# Fitting a minibinder to a dienelactone hydrolase family protein

This site poses a mixed chemical problem. A strand offers backbone hydrogen bonds, hydrophobic side chains lie on either side of it, and nearby loops carry both positive and negative charges. A binder has to cover the greasy surfaces without stranding polar groups away from water.

The target is a dienelactone hydrolase family protein from Hymenobacter: MFHRTAAPGLEIPYDNFASAMPHYQAITNEGLTQDMQAAYDWLQAQPNVQKNKIAAIGFCLGGRVAFLANAVLPLAAAVSYYGGGTHLLADHAKDLHAPHLFFWGGLDQHISQDQIKQVTDAVAAAGKPYINTVISYADHGFNCDARPSYNKDAAAEAWALTLAFFKEKMGK

The starting design is a 72-residue minibinder: MSDDEMDIAALRFPGLNIYVIQFPSGSALLVPASDGEDYDDGVDVDDDVAAFLRPLRRFANVRRFRRFRRRR

In silico complex, binder last:
């Protein structure tokens, strides 16, 4: 998909800190938190939404954002697919509100087994409930049918567990 | 409310879209999208999120997109 990536998303006033930071993500984490809080508040204002049945699910960067959202919002469940850079948020594990389901591809060249271990060790050390699934034959982006990395079997297996997980955590 | 319908809306922020899905049961999902944005052409959808939403769209009312701005 082609688009113009003009810099409105890099609004200079609060991206000025990016030039001073070794990880641009630290500045965007505050902005991402504000954005997720605003979307959460919007959902809370909608008719028929139950406050205790709001979850997050995300993929790639969105997978990292889903982890951040679980740390800053009182979610009922959260799911991350191949969330690159989630290990950089390991110190947020103590703040997770809900059980977290993680999926990773075993062939993923962007997310190492050591990075996965950093995430799950931090969550375990914080005493927070989680399910960690490494699909050994899957690559980064295995769920996206528009990518060469798409893997029909991995996508189907991850989806089945995702549905069961949501039903279990939000069906109350 | 219709038992056959869910609502899907996109909330647009600078550099990030957040899709919200409301189910008839009262449960809801927040779905952050890594590259979704609509700068000049009005055409950009996070491919992972599109793949996730595709099986759901046949049961959905798609709401108008809403733009949010961070406070300055």
């Amino acid at each position: 998909m082609f688009h113009r990536t003009a810099a409105p998303g890099l609004e200079i006033p609060y991206d000025n800190f990016a030039s001073a930071m070794p990880h641009y993500q630290a500045i965007t984490n505050e902005g991402l938190t504000q954005d997720m809080q605003a979307a959460y508040d919007w959902l809370q204002a909608q008719p028929n939404v139950q406050k205790n049945k709001i979850a997050a699910i995300g993929f790639c960067l969105g997978g990292r954002v889903a982890f951040l959202a679980n740390a800053v919002l009182p979610l009922a469940a959260a799911v991350s697919y191949y969330g690159g850079g989630t290990h950089l948020l390991a110190d947020h594990a103590k703040d997770l509100h809900a059980p977290h389901l993680f999926f990773w591809g075993g062939l993923d060249q962007h997310i190492s087994q050591d990075q996965i271990k950093q995430v799950t060790d931090a969550v375990a050390a914080a005493g927070k409930p989680y399910i960690n699934t490494v699909i050994s034959y899957a690559d980064h982006g295995f769920n996206c049918d528009a990518r060469p990395s798409y893997n029909k079997d991995a996508a189907a297996e991850a989806w089945a567990l995702t549905l069961a997980f949501f039903k279990e955590k939000m069906g109350k | 409310m219709s038992d056959d319908e869910m609502d899907i809306a996109a909330l647009r922020f600078p550099g990030l879209n957040i899709y919200v899905i409301q189910f008839p049961s009262g449960s809801a999902l927040l779905v952050p999208a890594s590259d979704g944005e609509d700068y000049d052409d009005g055409v950009d959808v996070d491919d992972d999120v599109a793949a996730f939403l595709r099986p759901l769209r046949r049961f959905a009312n798609v709401r108008r997109f809403r733009r949010f701005r961070r406070r300055r």

All structures and verdicts here come from computed models of the interface, not from measurements of binding. Each trial alters the binder and is compared with the current lead, initially the starting design.

## Around the target's Trp42 and Asp145

Trial 1. Binder Arg66 rests against target Trp42. What does R66L do?

Prediction: The change is harmless, but the lead stays as it is. Leu66 still meets Trp42 and adds target Leu10, while the binder shifts and its Arg64 reaches Trp42 too. A positive charge at position 66 seems dispensable.

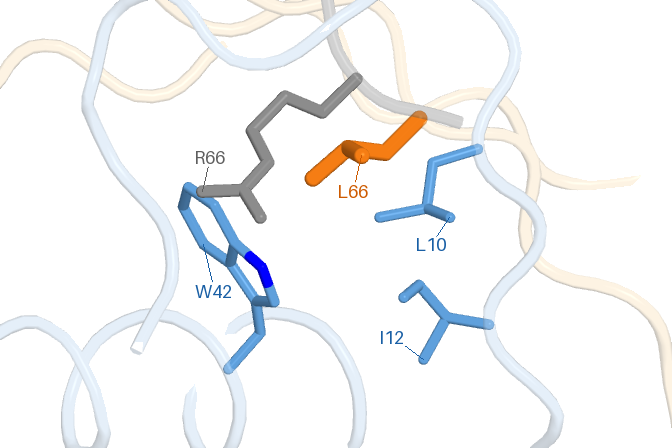
R66L near target Leu10, Ile12 and Trp42, with the old side chain gray, the new one orange and target residues blue. In every panel, a dashed line is a polar contact in that particular model; the text follows the consensus of the predictions, so the two can differ.

Trial 2. Binder Phe68 lies on target Trp42, Arg70 forms a salt bridge with target Asp35, and Asp40 and Asp41 have little or no contact. What follows from D40G, D41E, F68L and R70K?

Prediction: Together they make no real difference and are not kept. Leu68 maintains the Trp42 contact, Lys70 lets go of the target, and Gly40 and Glu41 remain peripheral. The Asp35 salt bridge appears optional.

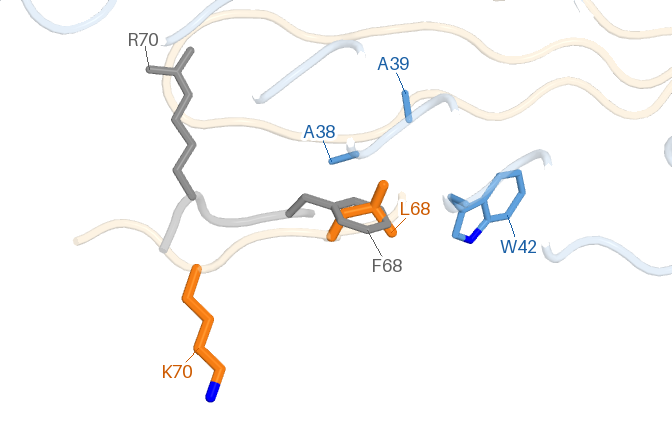
R70K and F68L with target Ala38, Ala39 and Trp42, the old binder overlaid on the new pose.

Trial 3. In the binder's helix, Arg54 pairs with target Asp145. How does R54W fare?

Prediction: A large loss, so the change is dropped. Trp54 finds no stable partner, and binder Ala51 parts from target Cys144 as the pose moves. The likely cause is that a bulky neutral ring cannot replace the charge pair holding the helix against this loop.

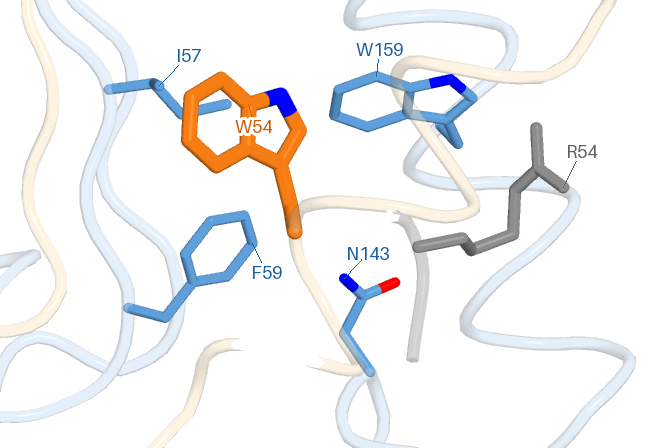
R54W with target Ile57, Phe59, Asn143 and Trp159, the old binder superimposed on the new pose.

Trial 4. Binder Phe13 sits on target Asp35 and Ala38, Arg70 pairs with Asp35, and Asp41 and Asp44 are essentially free. What comes of F13L, D41P, D44L and R70K?

Prediction: The set is harmful and is discarded. Leu13 keeps Asp35 but loses Ala38, Lys70 disengages, and Pro41 and Leu44 offer little contact. Since R70K is tolerated in trial 2, the smaller side chain at 13 or a disturbed loop at 41 and 44 is more suspect, though neither is tested alone.

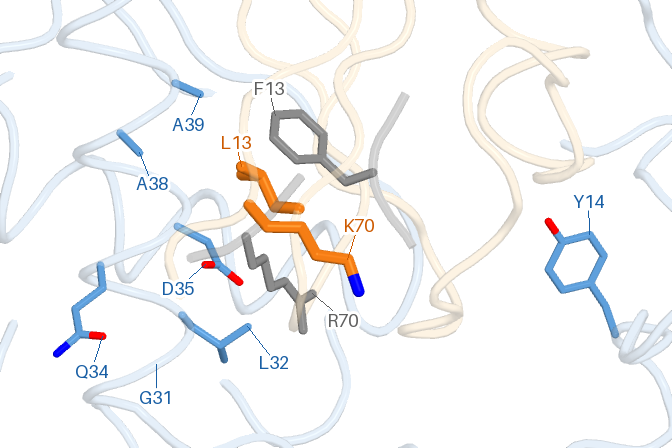
R70K and F13L near target Gly31, Leu32, Asp35, Ala38 and Ala39.

Trial 5. Binder Leu11 nestles against target Ala39 and Trp42. What is the effect of L11M?

Prediction: It is neutral, and the lead keeps its leucine. Met11 touches the same residues, suggesting that this spot accepts either flexible hydrophobic side chain.

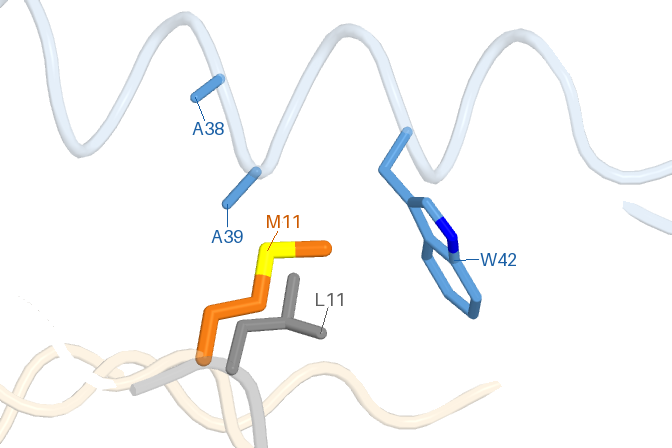
L11M beside target Ala38, Ala39 and Trp42.

## The paired strand and its surroundings

Trial 6. Binder Ala28 touches target Leu43 and shares backbone hydrogen bonds with target Lys53 and Ala55. Ala51 touches target Cys144, Arg70 pairs with target Asp35, and Val43 is free. How do A28G, V43D, A51D and R70Q play out?

Prediction: The combination is harmless, though not adopted. Gly28 loses Leu43 but retains the backbone bonds, which need no side chain and may explain the tolerance. Binder Asp43 and Gln70 have no steady partners. Asp51 keeps Cys144 while approaching the like charge of target Asp145, with no evident net penalty.

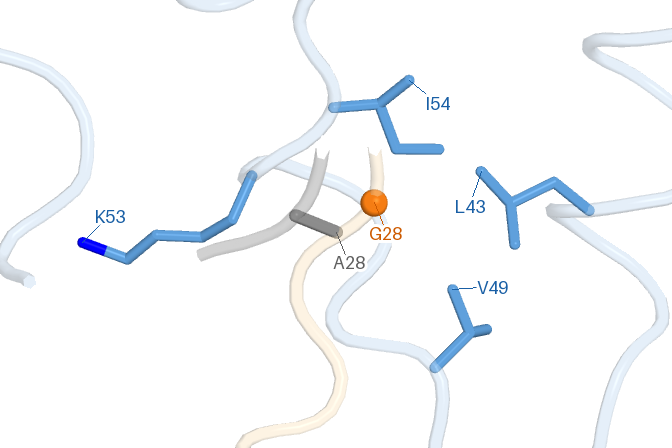
A28G among target Leu43, Val49, Lys53 and Ile54.

Trial 7. Binder Leu30 fills a pocket lined by target Met36, Ala39, Tyr40, Leu43, Ile54 and Ala56. Phe13 lies on target Asp35 and Ala38, and Leu16 on target Leu32. Asp48 touches target Phe59 and bonds to Tyr82 and Arg147. What happens with F13Y, L16W, L30M and D48E?

Prediction: This is a loss, and the lead stands. Tyr13 leaves its former partners and Met30 loses Ala56, while Trp16 adds target Leu61 and Val65. Glu48 preserves both polar bonds but lies less closely against Tyr82. Several small misfits may outweigh the tryptophan's extra reach, but no single change can be blamed.

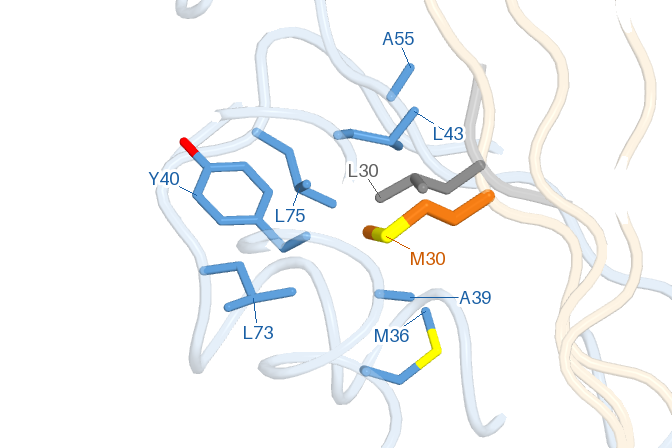
L30M with target Met36, Ala39, Tyr40, Leu43 and Ala55.

## The binder's helix

Trial 8. Pro55, within the binder's helix, has no lasting contact with the target. What does P55R do?

Prediction: It is helpful, and this design becomes the current lead. Arg55 lies against target Ala155 and Trp159, and binder Phe59 now reaches Trp159 as well. Arginine's long side chain can cover an aromatic ring, and removing proline restores a backbone hydrogen-bond donor to the helix. Either could contribute.

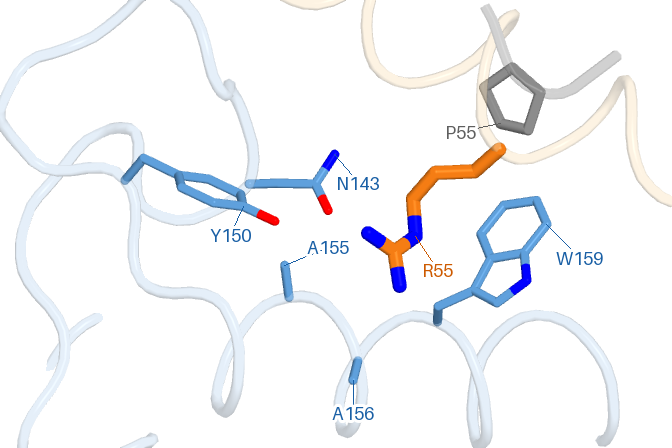
P55R near target Tyr150, Ala155, Ala156 and Trp159.

Trial 9. Binder Phe52 sits among target Ile57, Phe59 and Trp159. How is F52K received?

Prediction: The change is very harmful and is rejected. Of those partners, Lys52 keeps only Phe59, and binder Val31 also comes away from Ile57. A charged, slender side chain is probably a poor substitute for a ring in this hydrophobic cluster.

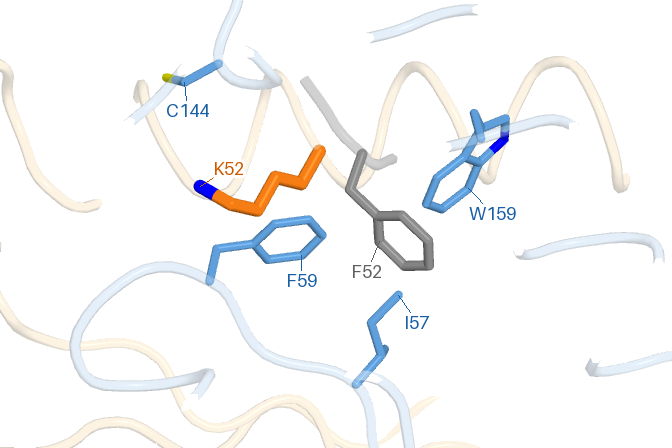
F52K with target Ile57, Phe59, Cys144 and Trp159.

Trial 10. In the current lead, binder Asp38 and Asp48 both pair with target Arg147, and hydrogen-bond to target His140 and Tyr82 respectively. Ala51 grazes the loop around target Cys144, and Leu56 touches target Trp159. What results from D38Q, D48K, A51Y and L56E?

Prediction: They bring a large loss, and none is kept. Gln38, Lys48 and Tyr51 make no steady contact, and Glu56 trades Trp159 for target Leu163. Removing both acids and introducing a positive charge plausibly disfavors the approach to Arg147, although the other changes may share the cost.

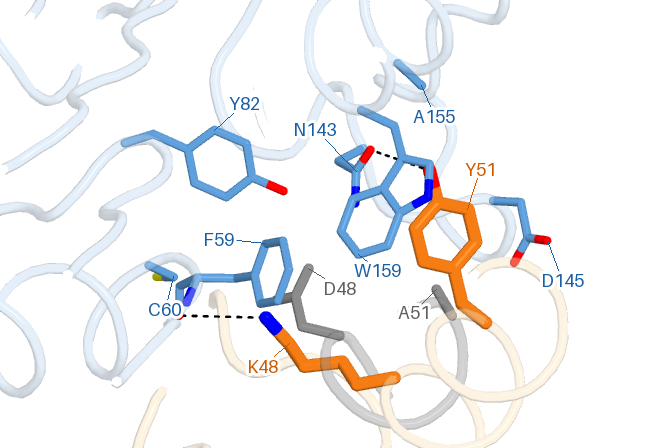
D48K and A51Y with target Phe59, Tyr82, Asn143, Asp145 and Trp159.

## The strand entrance and the binder's loops

Trial 11. Binder Ser25 hydrogen-bonds through its backbone to target Gln50. What does S25D do?

Prediction: Little changes, and the lead is retained. Asp25 makes the same bond, which presumably cares little about the side chain attached.

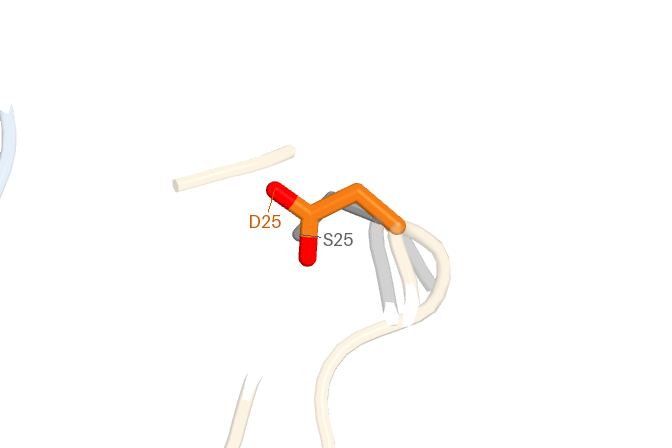
S25D, with no target residue near enough to be drawn.

Trial 12. Binder Ser27 leans on target Lys53. What comes of S27A?

Prediction: It is harmless, and is not taken up here. Ala27 only brushes target Lys53 and Met170, so the serine hydroxyl seems to contribute little.

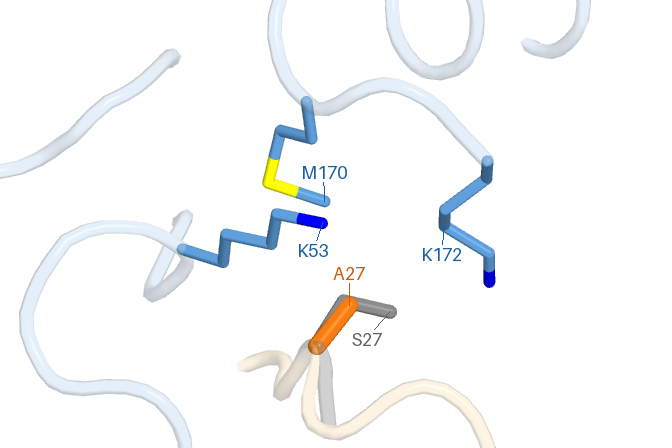
S27A beside target Lys53, Met170 and Lys172.

Trial 13. Binder Pro14 and Gly15 skim the target near His23, Ser27 touches target Lys53, and Tyr39 contacts target Cys60, His110 and His140. How do P14G, G15P, S27A and Y39L fare?

Prediction: They yield a gain, and all are carried into the new lead alongside P55R. Gly14 grazes target Asp35, Pro15 settles on target Ile27, and Ala27 meets target Lys53 and Lys172. Binder Phe13 adds target Ala39, while Leu39 gives up the tyrosine's contacts. Moving the proline may seat its loop better, but that is not isolated. S27A alone is neutral, so the other changes are probably involved.

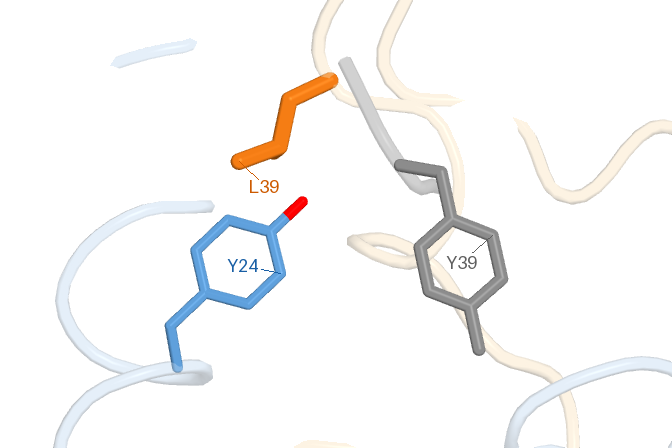
Y39L with target Tyr24, the old binder overlaid on the new pose.

## Beside the target's Tyr82 and Arg147

Trial 14. Binder Asp48 rests on target Phe59 and Cys144, hydrogen-bonds to Tyr82 and forms a salt bridge with Arg147. What is the effect of D48L?

Prediction: The loss is large, and Asp48 stays. Leu48 touches Cys144 and Arg147 but can make neither polar bond, and it loses Phe59. Leucine roughly resembles aspartate in shape, so this single change points to the carboxylate as the important feature.

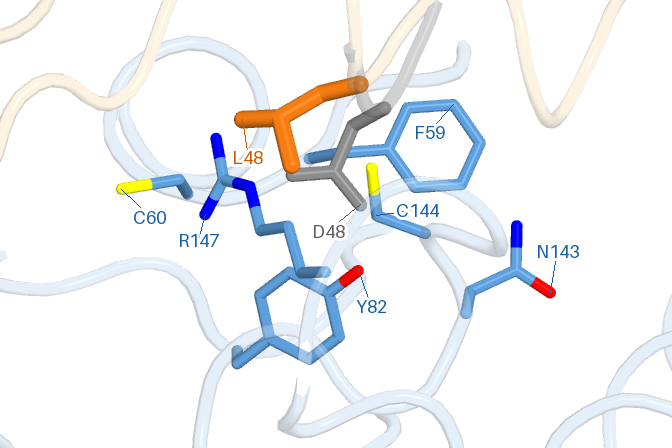
D48L among target Phe59, Tyr82, Cys144 and Arg147.

Trial 15. Binder Leu11 touches target Ala39 and Trp42, and Phe13 covers target Asp35, Ala38 and Ala39. Ser25 bonds to target Gln50, and Asp48 to target Tyr82 and Arg147. What follows from L11V, F13V, S25H and D48Y?

Prediction: The set is strongly harmful and is set aside. The shorter Val11 and Val13 lose Ala39 and Ala38 respectively, His25 exchanges the Gln50 bond for contact with target Gly171, and Tyr48 retains only Cys144. Losing the carboxylate could account for much of this, given trial 14, but the contributions cannot be separated.

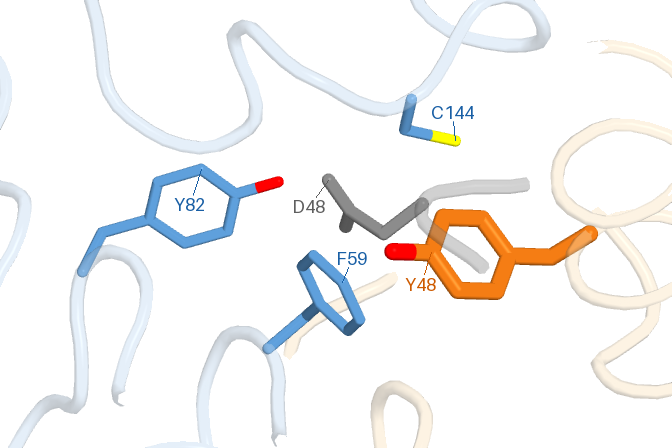
D48Y with target Phe59, Tyr82 and Cys144, the old binder laid over the new pose.

## What this target asks of a binder

The best design overall comes from trial 13 and carries P14G, G15P, S27A, Y39L and P55R. It is a predicted gain over the start, with a confidently modelled interface.

Its sequence is: MSDDEMDIAALRFGPLNIYVIQFPSGAALLVPASDGEDLDDGVDVDDDVAAFLRRLRRFANVRRFRRFRRRR

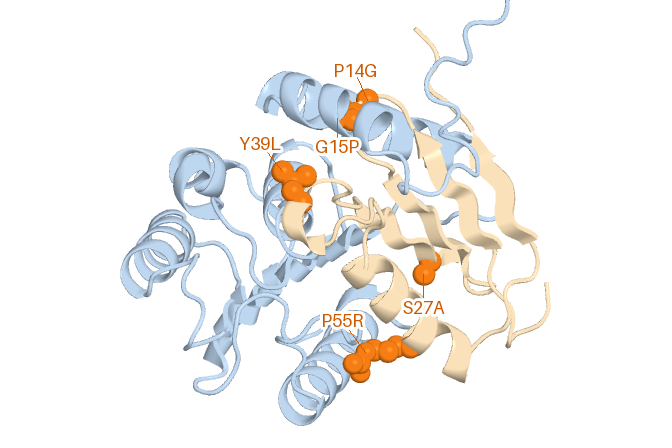
The final complex, with the target pale blue, the binder pale orange and side chains that differ from the start as orange spheres.

The predictions favor a binder strand whose residues 26, 28 and 30 pair with the target's backbone at Gln50, Lys53, Ala55 and Ile57, with Leu30 in the adjoining pocket. Hydrophobic side chains at binder positions 11, 13, 16, 18 and 20 cover the target helix from Leu32 to Leu43. Position 11 accepts leucine or methionine, while every replacement of Phe13 occurs in a losing combination.

The clearest predicted preferences lie in the binder's helix: aspartate at 48 for target Tyr82 and Arg147, phenylalanine at 52 for target Ile57, Phe59 and Trp159, arginine at 54 for target Asp145, and arginine rather than proline at 55 beside Trp159. Binder positions 25, 27, 66, 68 and 70 look more forgiving. Above all, the predictions favor avoiding a charge in the hydrophobic cluster at 52, and avoiding hydrophobic replacements for the charged residues at 48 and 54.